# Antibody designs against PatD

The target was the heterocyst frequency control protein PatD, from Cyanophyceae.

Target sequence: MLPDLYYQCYQKLSELLKGIQQAATAPEVNPPRLRQNVLAAQQYFQQQIASLDSQDIDPAVESRVRSLQTEISKQFNLLIMDVTFLQAARQPQTLQTRQQQITQRLQTLLSYCEAILSLDKVDKGDKGDKGD

Starting Fv, numbered sequentially along each chain: VH: QVQLQQSDAELVKPGASVKISCKASGYTFTNYYMHWVKQKPEQGLEWIGYINTRSGRTKYNEKFKGKATLTADKSSSTAYMQLNSLTSEDSAVYFCKMGNDYYWGQGTTLTVSS VL: DIVMTQSQKFMSTSLGNRVSVTCKASQNVNFLLAWFQQKPGQSPKTLIYSSDKRYSGVPDRFTGSGSGTDFTLTINNVQSEDLAEYFCQQQRSHPYTFGGGTKLEIK

Predicted complex (target, then binder):
Amino acid sequence: MLPDLYYQCYQKLSELLKGIQQAATAPEVNPPRLRQNVLAAQQYFQQQIASLDSQDIDPAVESRVRSLQTEISKQFNLLIMDVTFLQAARQPQTLQTRQQQITQRLQTLLSYCEAILSLDKVDKGDKGDKGD
Amino acid sequence: QVQLQQSDAELVKPGASVKISCKASGYTFTNYYMHWVKQKPEQGLEWIGYINTRSGRTKYNEKFKGKATLTADKSSSTAYMQLNSLTSEDSAVYFCKMGNDYYWGQGTTLTVSS
Amino acid sequence: DIVMTQSQKFMSTSLGNRVSVTCKASQNVNFLLAWFQQKPGQSPKTLIYSSDKRYSGVPDRFTGSGSGTDFTLTINNVQSEDLAEYFCQQQRSHPYTFGGGTKLEIK
Repeated sequence: MLPDLYYQCYQKLSELLKGIQQAATAPEVNPPRLRQNVLAAQQYFQQQIASLDSQDIDPAVESRVRSLQTEISKQFNLLIMDVTFLQAARQPQTLQTRQQQITQRLQTLLSYCEAILSLDKVDKGDKGDKGD
Repeated sequence: QVQLQQSDAELVKPGASVKISCKASGYTFTNYYMHWVKQKPEQGLEWIGYINTRSGRTKYNEKFKGKATLTADKSSSTAYMQLNSLTSEDSAVYFCKMGNDYYWGQGTTLTVSS
Repeated sequence: DIVMTQSQKFMSTSLGNRVSVTCKASQNVNFLLAWFQQKPGQSPKTLIYSSDKRYSGVPDRFTGSGSGTDFTLTINNVQSEDLAEYFCQQQRSHPYTFGGGTKLEIK
């Protein structure tokens, strides 16, 4: 079980990522602005989420949360590279390939947010839990 | 519907201890932290701490360490707060609260009278 | 501890007016700010969480705004049932401190 703070933080990160995804798939993409938005989302993650040392993380999920945070950090670094390559692209086919790569990476980042948001939210009617 | 039913008002003497209960219904008790909040007239609200209702792990506002002890009983879906070494400064209304932003109990008035 | 300041302890308004309740944090709390309403003789209830998100069942005339250190709860078209005390709470860092409250009176 995660503190409510984590759910709020990862919901906000998910909103930021969805906004970037919409911008990345727009008819007239703006790579410098897209890069600025990606950097802002990365800074939000690093400064507001990954640095929350004072929060009590349930030991049962701590290693999974830390692993997902590591993967999110890696994907942000790769996403910054993808947007940089998009900004350098000159040919329509290259632009389309870079936009597809960006979209896939954003989907991966969103899936990691969902994995965290789904932790300890299991309500399957476990009749034999420790609460009996 | 979600309900947090707290124990009745208490009138106690200085130096005593009390244990306030908060019985949860209408949701899965172990899916949400239980928070406790103190309200004094004219002094507003103070966050006391929370308990992870699944693991029993607690976090306290430093001001209330040694004063408050939070526990939870999963089998009865009930959270408890024990207040020790009571003084007149402990006279207040105490609330349990489901998570940060969800439901509040009805409050338990504690009066410490010499 | 992060100090939450609601500079106006009392506010008075008329029905239908727009009021703004302010809350200032002594440190950056990002978007992790909630607003609670407490009517006389009742328990508090959540109005706004994550600075600008309305809790289920809260009328559209309540809006939250701000981030970082400066936050505002805006009540549009004030109704008689809005007679209450309003508290902010930062939820970024332990201890989760509250503002001192703002009592809204309706003439």

All structures and outcomes here were computed rather than measured, so every statement about binding is a prediction from a modelled interface.

## Heavy N31->Y

Heavy N31->Y, in CDR-H1, was predicted to be deleterious relative to the starting design, the initial reference. It replaced a small amide with a large aromatic ring. Neither design had a reliable pose, so contacts could not explain the loss.

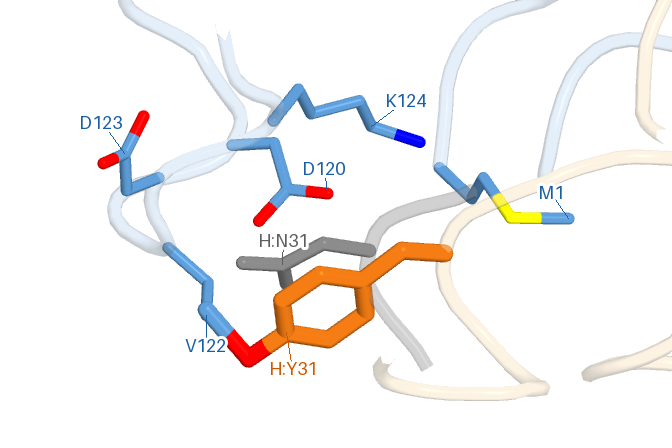
Heavy N31->Y with target M1, D120 and V122 to K124; close-ups show old side chains in gray, new ones in orange and target residues in blue. In every panel, a dashed line is a polar contact in that particular model; some don't hold up in repeat predictions, and the text doesn't count them.

## Heavy N31->F + heavy Y50->Q + light F31->M

This combination scored below the reference. It added a ring in CDR-H1 and removed rings from CDR-H2 and CDR-L1. The binding mode remained uncertain, and no single mutation could be blamed.

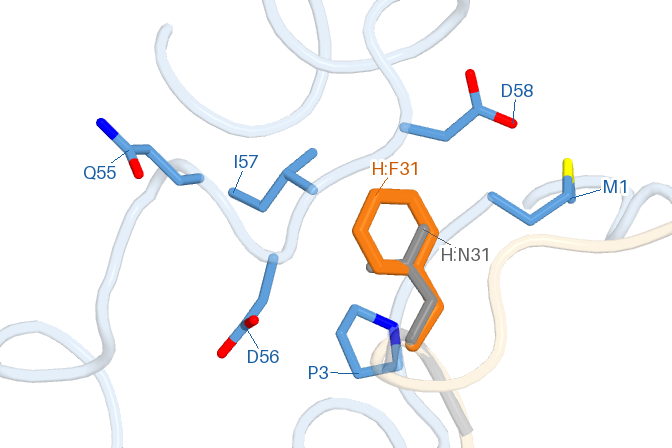
Heavy N31->F with target M1, P3 and Q55 to D58, the old binder laid onto the new pose.

## Heavy Y50->L + light F31->V

Making these CDR-H2 and CDR-L1 aromatics aliphatic was predicted to impair binding. Both designs that removed the two rings had now lost ground, hinting that at least one was useful, though there was no dependable pose to show why.

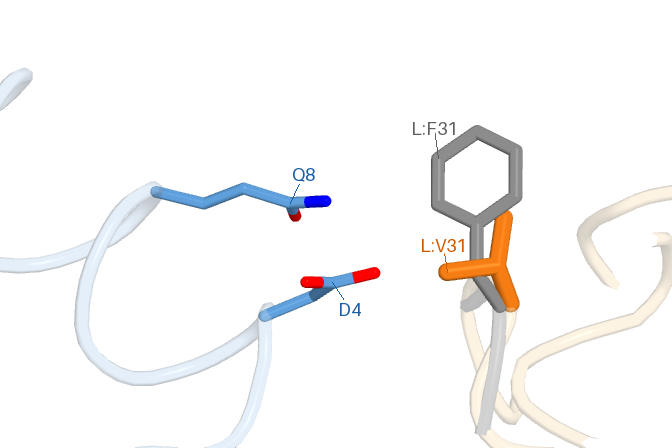
Light F31->V with target D4 and Q8, the old binder laid onto the new pose.

## Heavy Y32->F

Heavy Y32->F was predicted to be neutral. It removed only a hydroxyl from a CDR-H1 ring, and the complex stayed poorly defined. The starting design remained the reference.

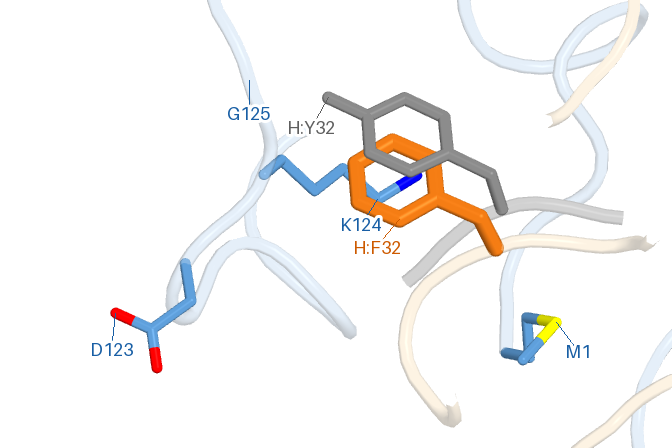
Heavy Y32->F with target M1, D123, K124 and G125.

## Heavy G99->D

Heavy G99->D, in CDR-H3, gave a predicted gain and became the reference. A credible pose appeared, with the aspartate packed against target D4 and hydrogen-bonded to its backbone.

An acid beside another acid may seem unfavorable. However, D4 lay at the start of a helix, where backbone NH groups often lack partners. A short carboxylate can accept a hydrogen bond there, which probably supplied an anchor that glycine could not.

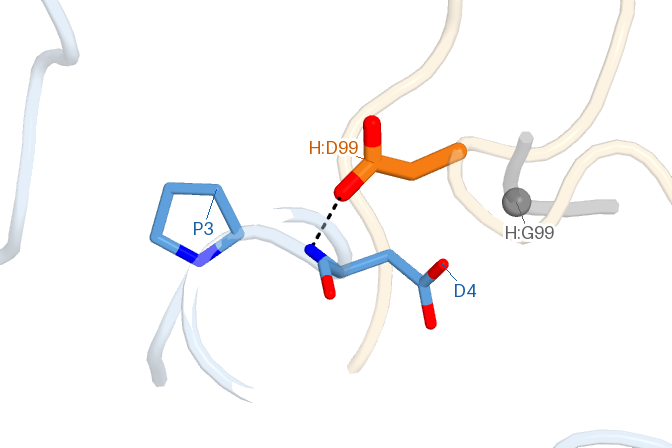
Heavy G99->D with target P3 and D4.

## Heavy Y33->W + heavy N52->M + heavy T53->D

These CDR-H1 and CDR-H2 mutations brought a large predicted loss, and the pose became unreliable. Heavy Y33 had packed on target M1 and P3 and hydrogen-bonded to the D56 backbone. Heavy N52 had bonded to target D58, while heavy T53 only grazed M1.

Tryptophan and methionine may have been unable to reproduce those bonds, and the added aspartate may have been repelled by this acidic region.

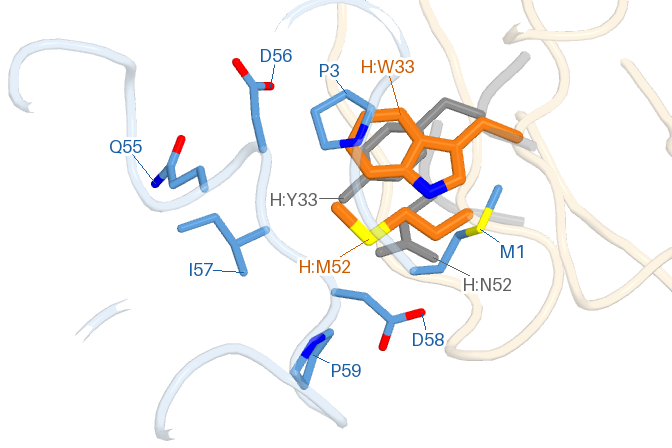
Heavy Y33->W + heavy N52->M with target M1, P3 and Q55 to P59.

## Heavy D99->H + light Y49->E + light Q91->K

This design scored far below the reference and had no trustworthy pose. It replaced the aspartate at the target D4 backbone, a framework tyrosine resting on target Q8 and K127, and a CDR-L3 glutamine touching target L5. Losing the anchor or placing charge against leucine could each have hurt, but their effects were not separated.

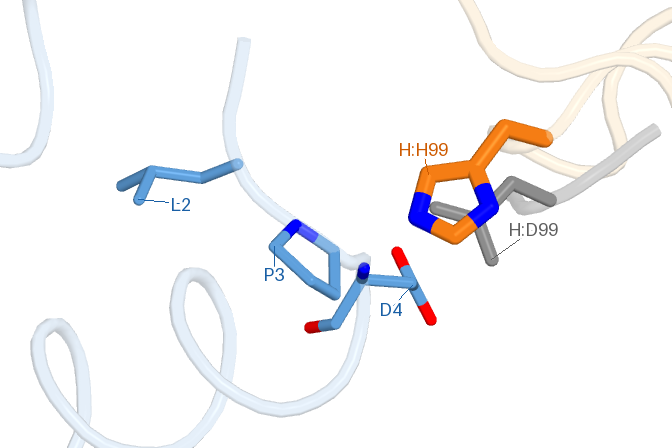
Heavy D99->H with target L2, P3 and D4.

## Heavy T53->K + light R92->Q

This pair was predicted to be neutral and was not kept. In CDR-L3, glutamine preserved the arginine's hydrogen bond to target S51, suggesting that the bond needed no positive charge. In CDR-H2, lysine gave up the threonine's marginal contact with target M1. The pose shifted, and heavy Y33 also stopped packing on M1.

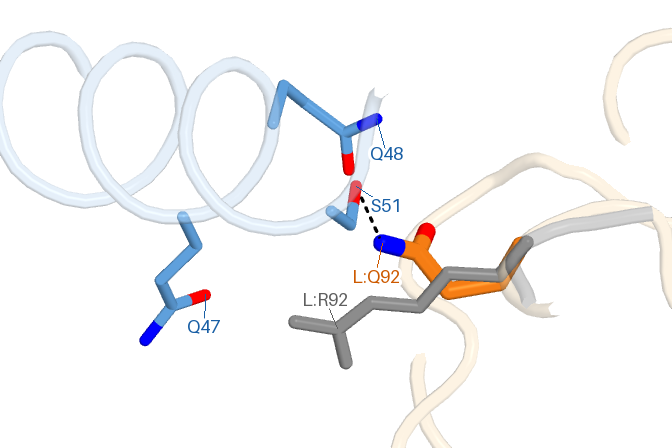
Light R92->Q with target Q47, Q48 and S51.

## Heavy D99->T + heavy N100->P + light Y55->H

Together these mutations were predicted to impair binding severely, and no clear pose survived. Besides replacing the anchor at target D4, they altered two partners of target K127: heavy N100 had bonded to it through its own backbone, and light Y55, in CDR-L2, had both bonded to it and packed against it. Proline restricts backbone geometry and may also have distorted CDR-H3.

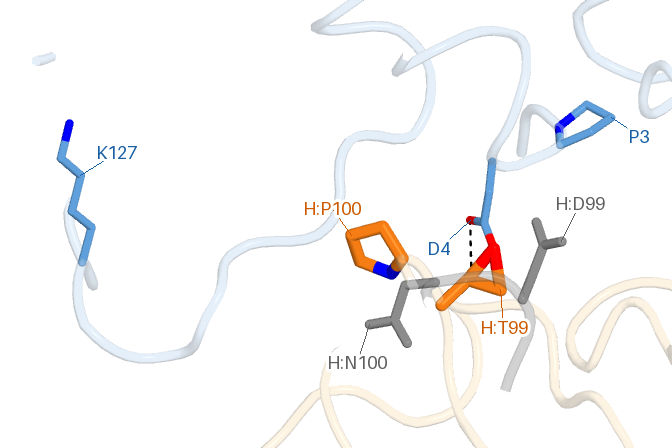
Heavy D99->T + heavy N100->P with target P3, D4 and K127.

## Heavy N31->S + heavy D99->N + heavy N100->Q

These conservative mutations were predicted to be deleterious, although a pose persisted. Heavy N99 still packed on target D4 and hydrogen-bonded to it. Heavy Q100 lost the backbone bond to target K127 and leaned on D4 instead. Heavy S31 remained peripheral, and light F31 gained contact with target C9.

The neutral amide may have been a weaker anchor than the carboxylate, but it was not tested alone.

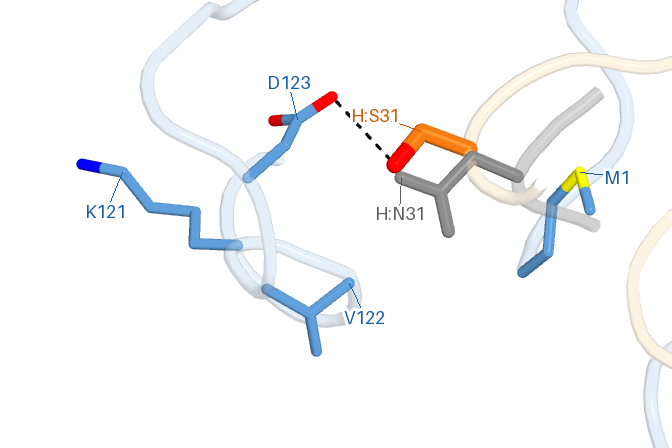
Heavy N31->S with target M1, K121, V122 and D123.

## Heavy T53->S + light H94->S

Two serines, in CDR-H2 and CDR-L3, left predicted binding about the same, and the reference stood. Heavy position 53 still only brushed target M1, and light position 94 had no stable contact before or after. New interactions elsewhere, including a salt bridge from heavy K59 to target D56, brought no net benefit.

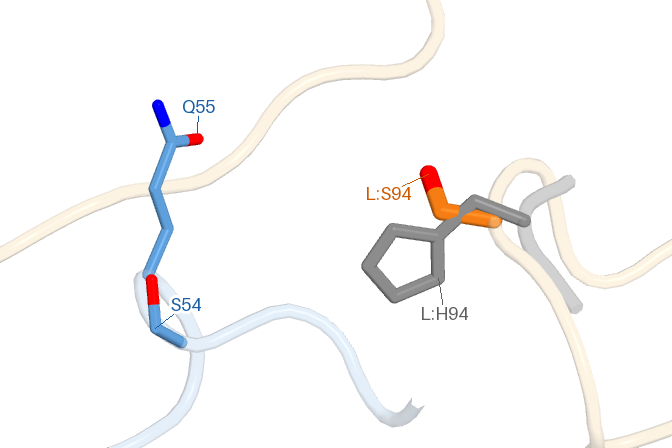
Light H94->S with target S54 and Q55.

## Heavy T58->S + heavy N100->G + light L32->I

This design scored above the reference and replaced it. In CDR-L1, isoleucine packed on target L5, whereas leucine had touched C9. Heavy G100 lost the backbone bond to target K127, and heavy position 58, in CDR-H2, stayed out of steady contact. Light R92 gained a hydrogen bond to target Q48, while light Y96 left L5.

The branched isoleucine may have fitted the helix better, or glycine may have relaxed CDR-H3.

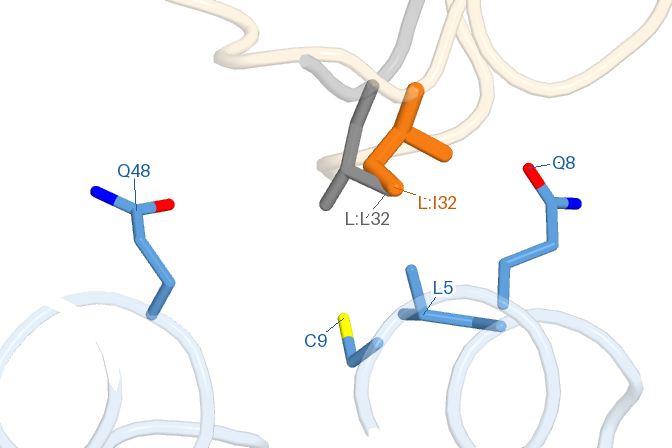
Light L32->I with target L5, Q8, C9 and Q48.

## Heavy G100->L + light S50->T

A large predicted loss followed these mutations, and the pose could no longer be trusted. Heavy G100 had lightly touched target D4 and K127, and light S50, in CDR-L2, had hydrogen-bonded to target Q8. Both replacements added bulk, so crowding was a plausible cause at either site.

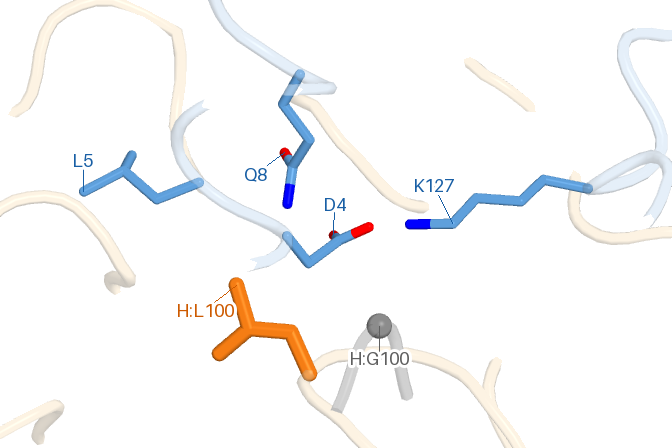
Heavy G100->L with target D4, L5, Q8 and K127, the variant laid onto the earlier design's pose.

## Light N30->S + light L33->V

Shortening these CDR-L1 side chains was predicted to be beneficial, and both were carried forward. Light S30 still packed on target Q48 but lacked the asparagine's hydrogen bond. Light position 33 had no lasting target contact in either design. Heavy G100 recovered the backbone bond to target K127. The local contacts did not explain the gain, which may have reflected a subtle reseating of the loops.

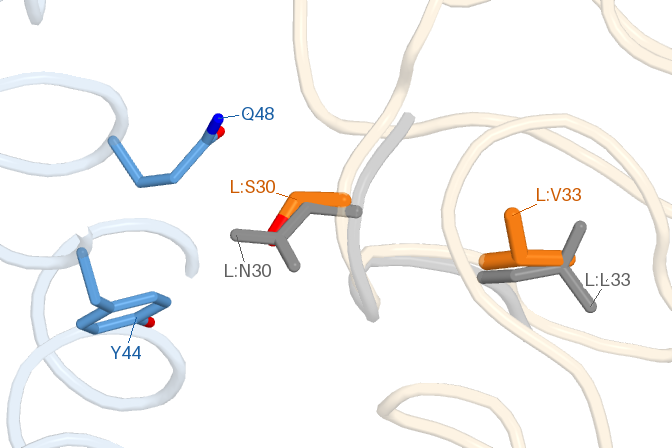
Light N30->S + light L33->V with target Y44 and Q48.

## Heavy S55->T + light Y49->R + light H94->T

This combination was predicted to improve binding and became the reference. At the framework position, tyrosine had packed on target K127, whereas arginine formed a salt bridge with target D4 and lay against Q8. Heavy T55, in CDR-H2, gained packing on target D58, and light position 94 lost a faint contact with D56.

Heavy G100, light Y55 and light S56 all lost interactions with target K127. Pairing the charge of D4 may have outweighed this, although the arginine was not tested alone.

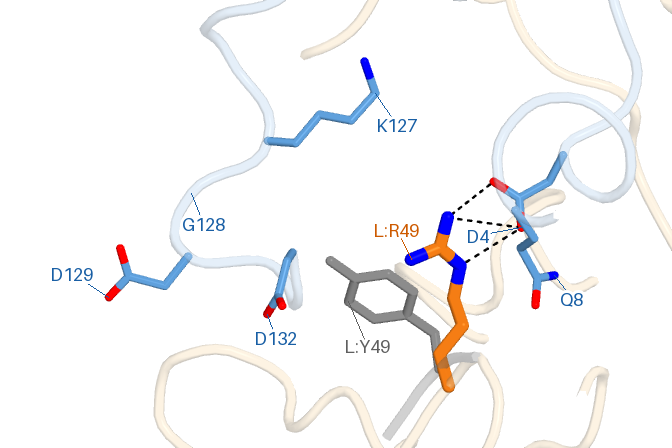
Light Y49->R with target D4, Q8, K127, G128, D129 and D132.

## The resulting design

That design was the best overall and scored far above the start, with moderate confidence in its modelled interface. It carried heavy S55->T + T58->S + G99->D + N100->G and light N30->S + L32->I + L33->V + Y49->R + H94->T.

Final sequence: VH: QVQLQQSDAELVKPGASVKISCKASGYTFTNYYMHWVKQKPEQGLEWIGYINTRTGRSKYNEKFKGKATLTADKSSSTAYMQLNSLTSEDSAVYFCKMDGDYYWGQGTTLTVSS VL: DIVMTQSQKFMSTSLGNRVSVTCKASQNVSFIVAWFQQKPGQSPKTLIRSSDKRYSGVPDRFTGSGSGTDFTLTINNVQSEDLAEYFCQQQRSTPYTFGGGTKLEIK

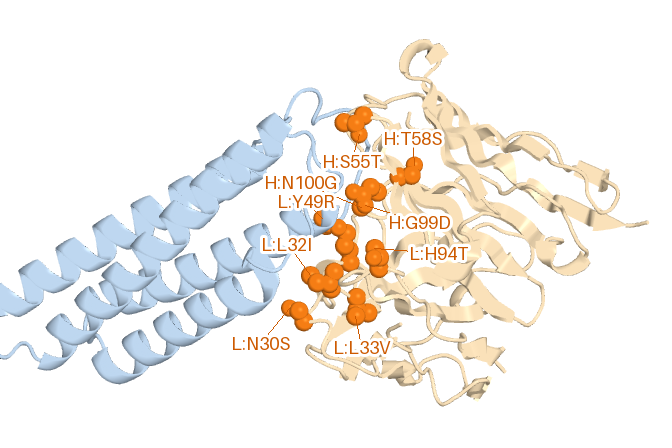
The whole final complex, with the target in pale blue, the binder in pale orange and side chains that differ from the start as orange spheres.

## What the predictions favored against PatD

The predictions favored engaging target D4 twice, with a short acid at heavy 99 for its backbone and an arginine at light 49 for its charge. Only the aspartate's benefit was shown in isolation. Along the same helix, target L5, Q8 and K12 were covered by hydrophobic light F31 and I32, while polar light S50 and Q91 bonded to Q8. Light R92 bonded to target Q48 and S51.

Aromatic heavy Y33 covered target M1 to P3 and joined heavy Y50 and N52 in hydrogen-bonding to D56. Basic residues met the surrounding acids: heavy R54 with target D120, heavy K59 with D53, and light K53 with E15.

The predictions disfavored designs that replaced heavy D99, put aromatics at heavy 31, or removed the rings at heavy 50 and light 31. Designs with glutamine, leucine or proline at heavy 100, or with heavy Y33 and N52 replaced, also fared poorly. Most of these warnings came from combined mutations, so they applied less certainly to any one position.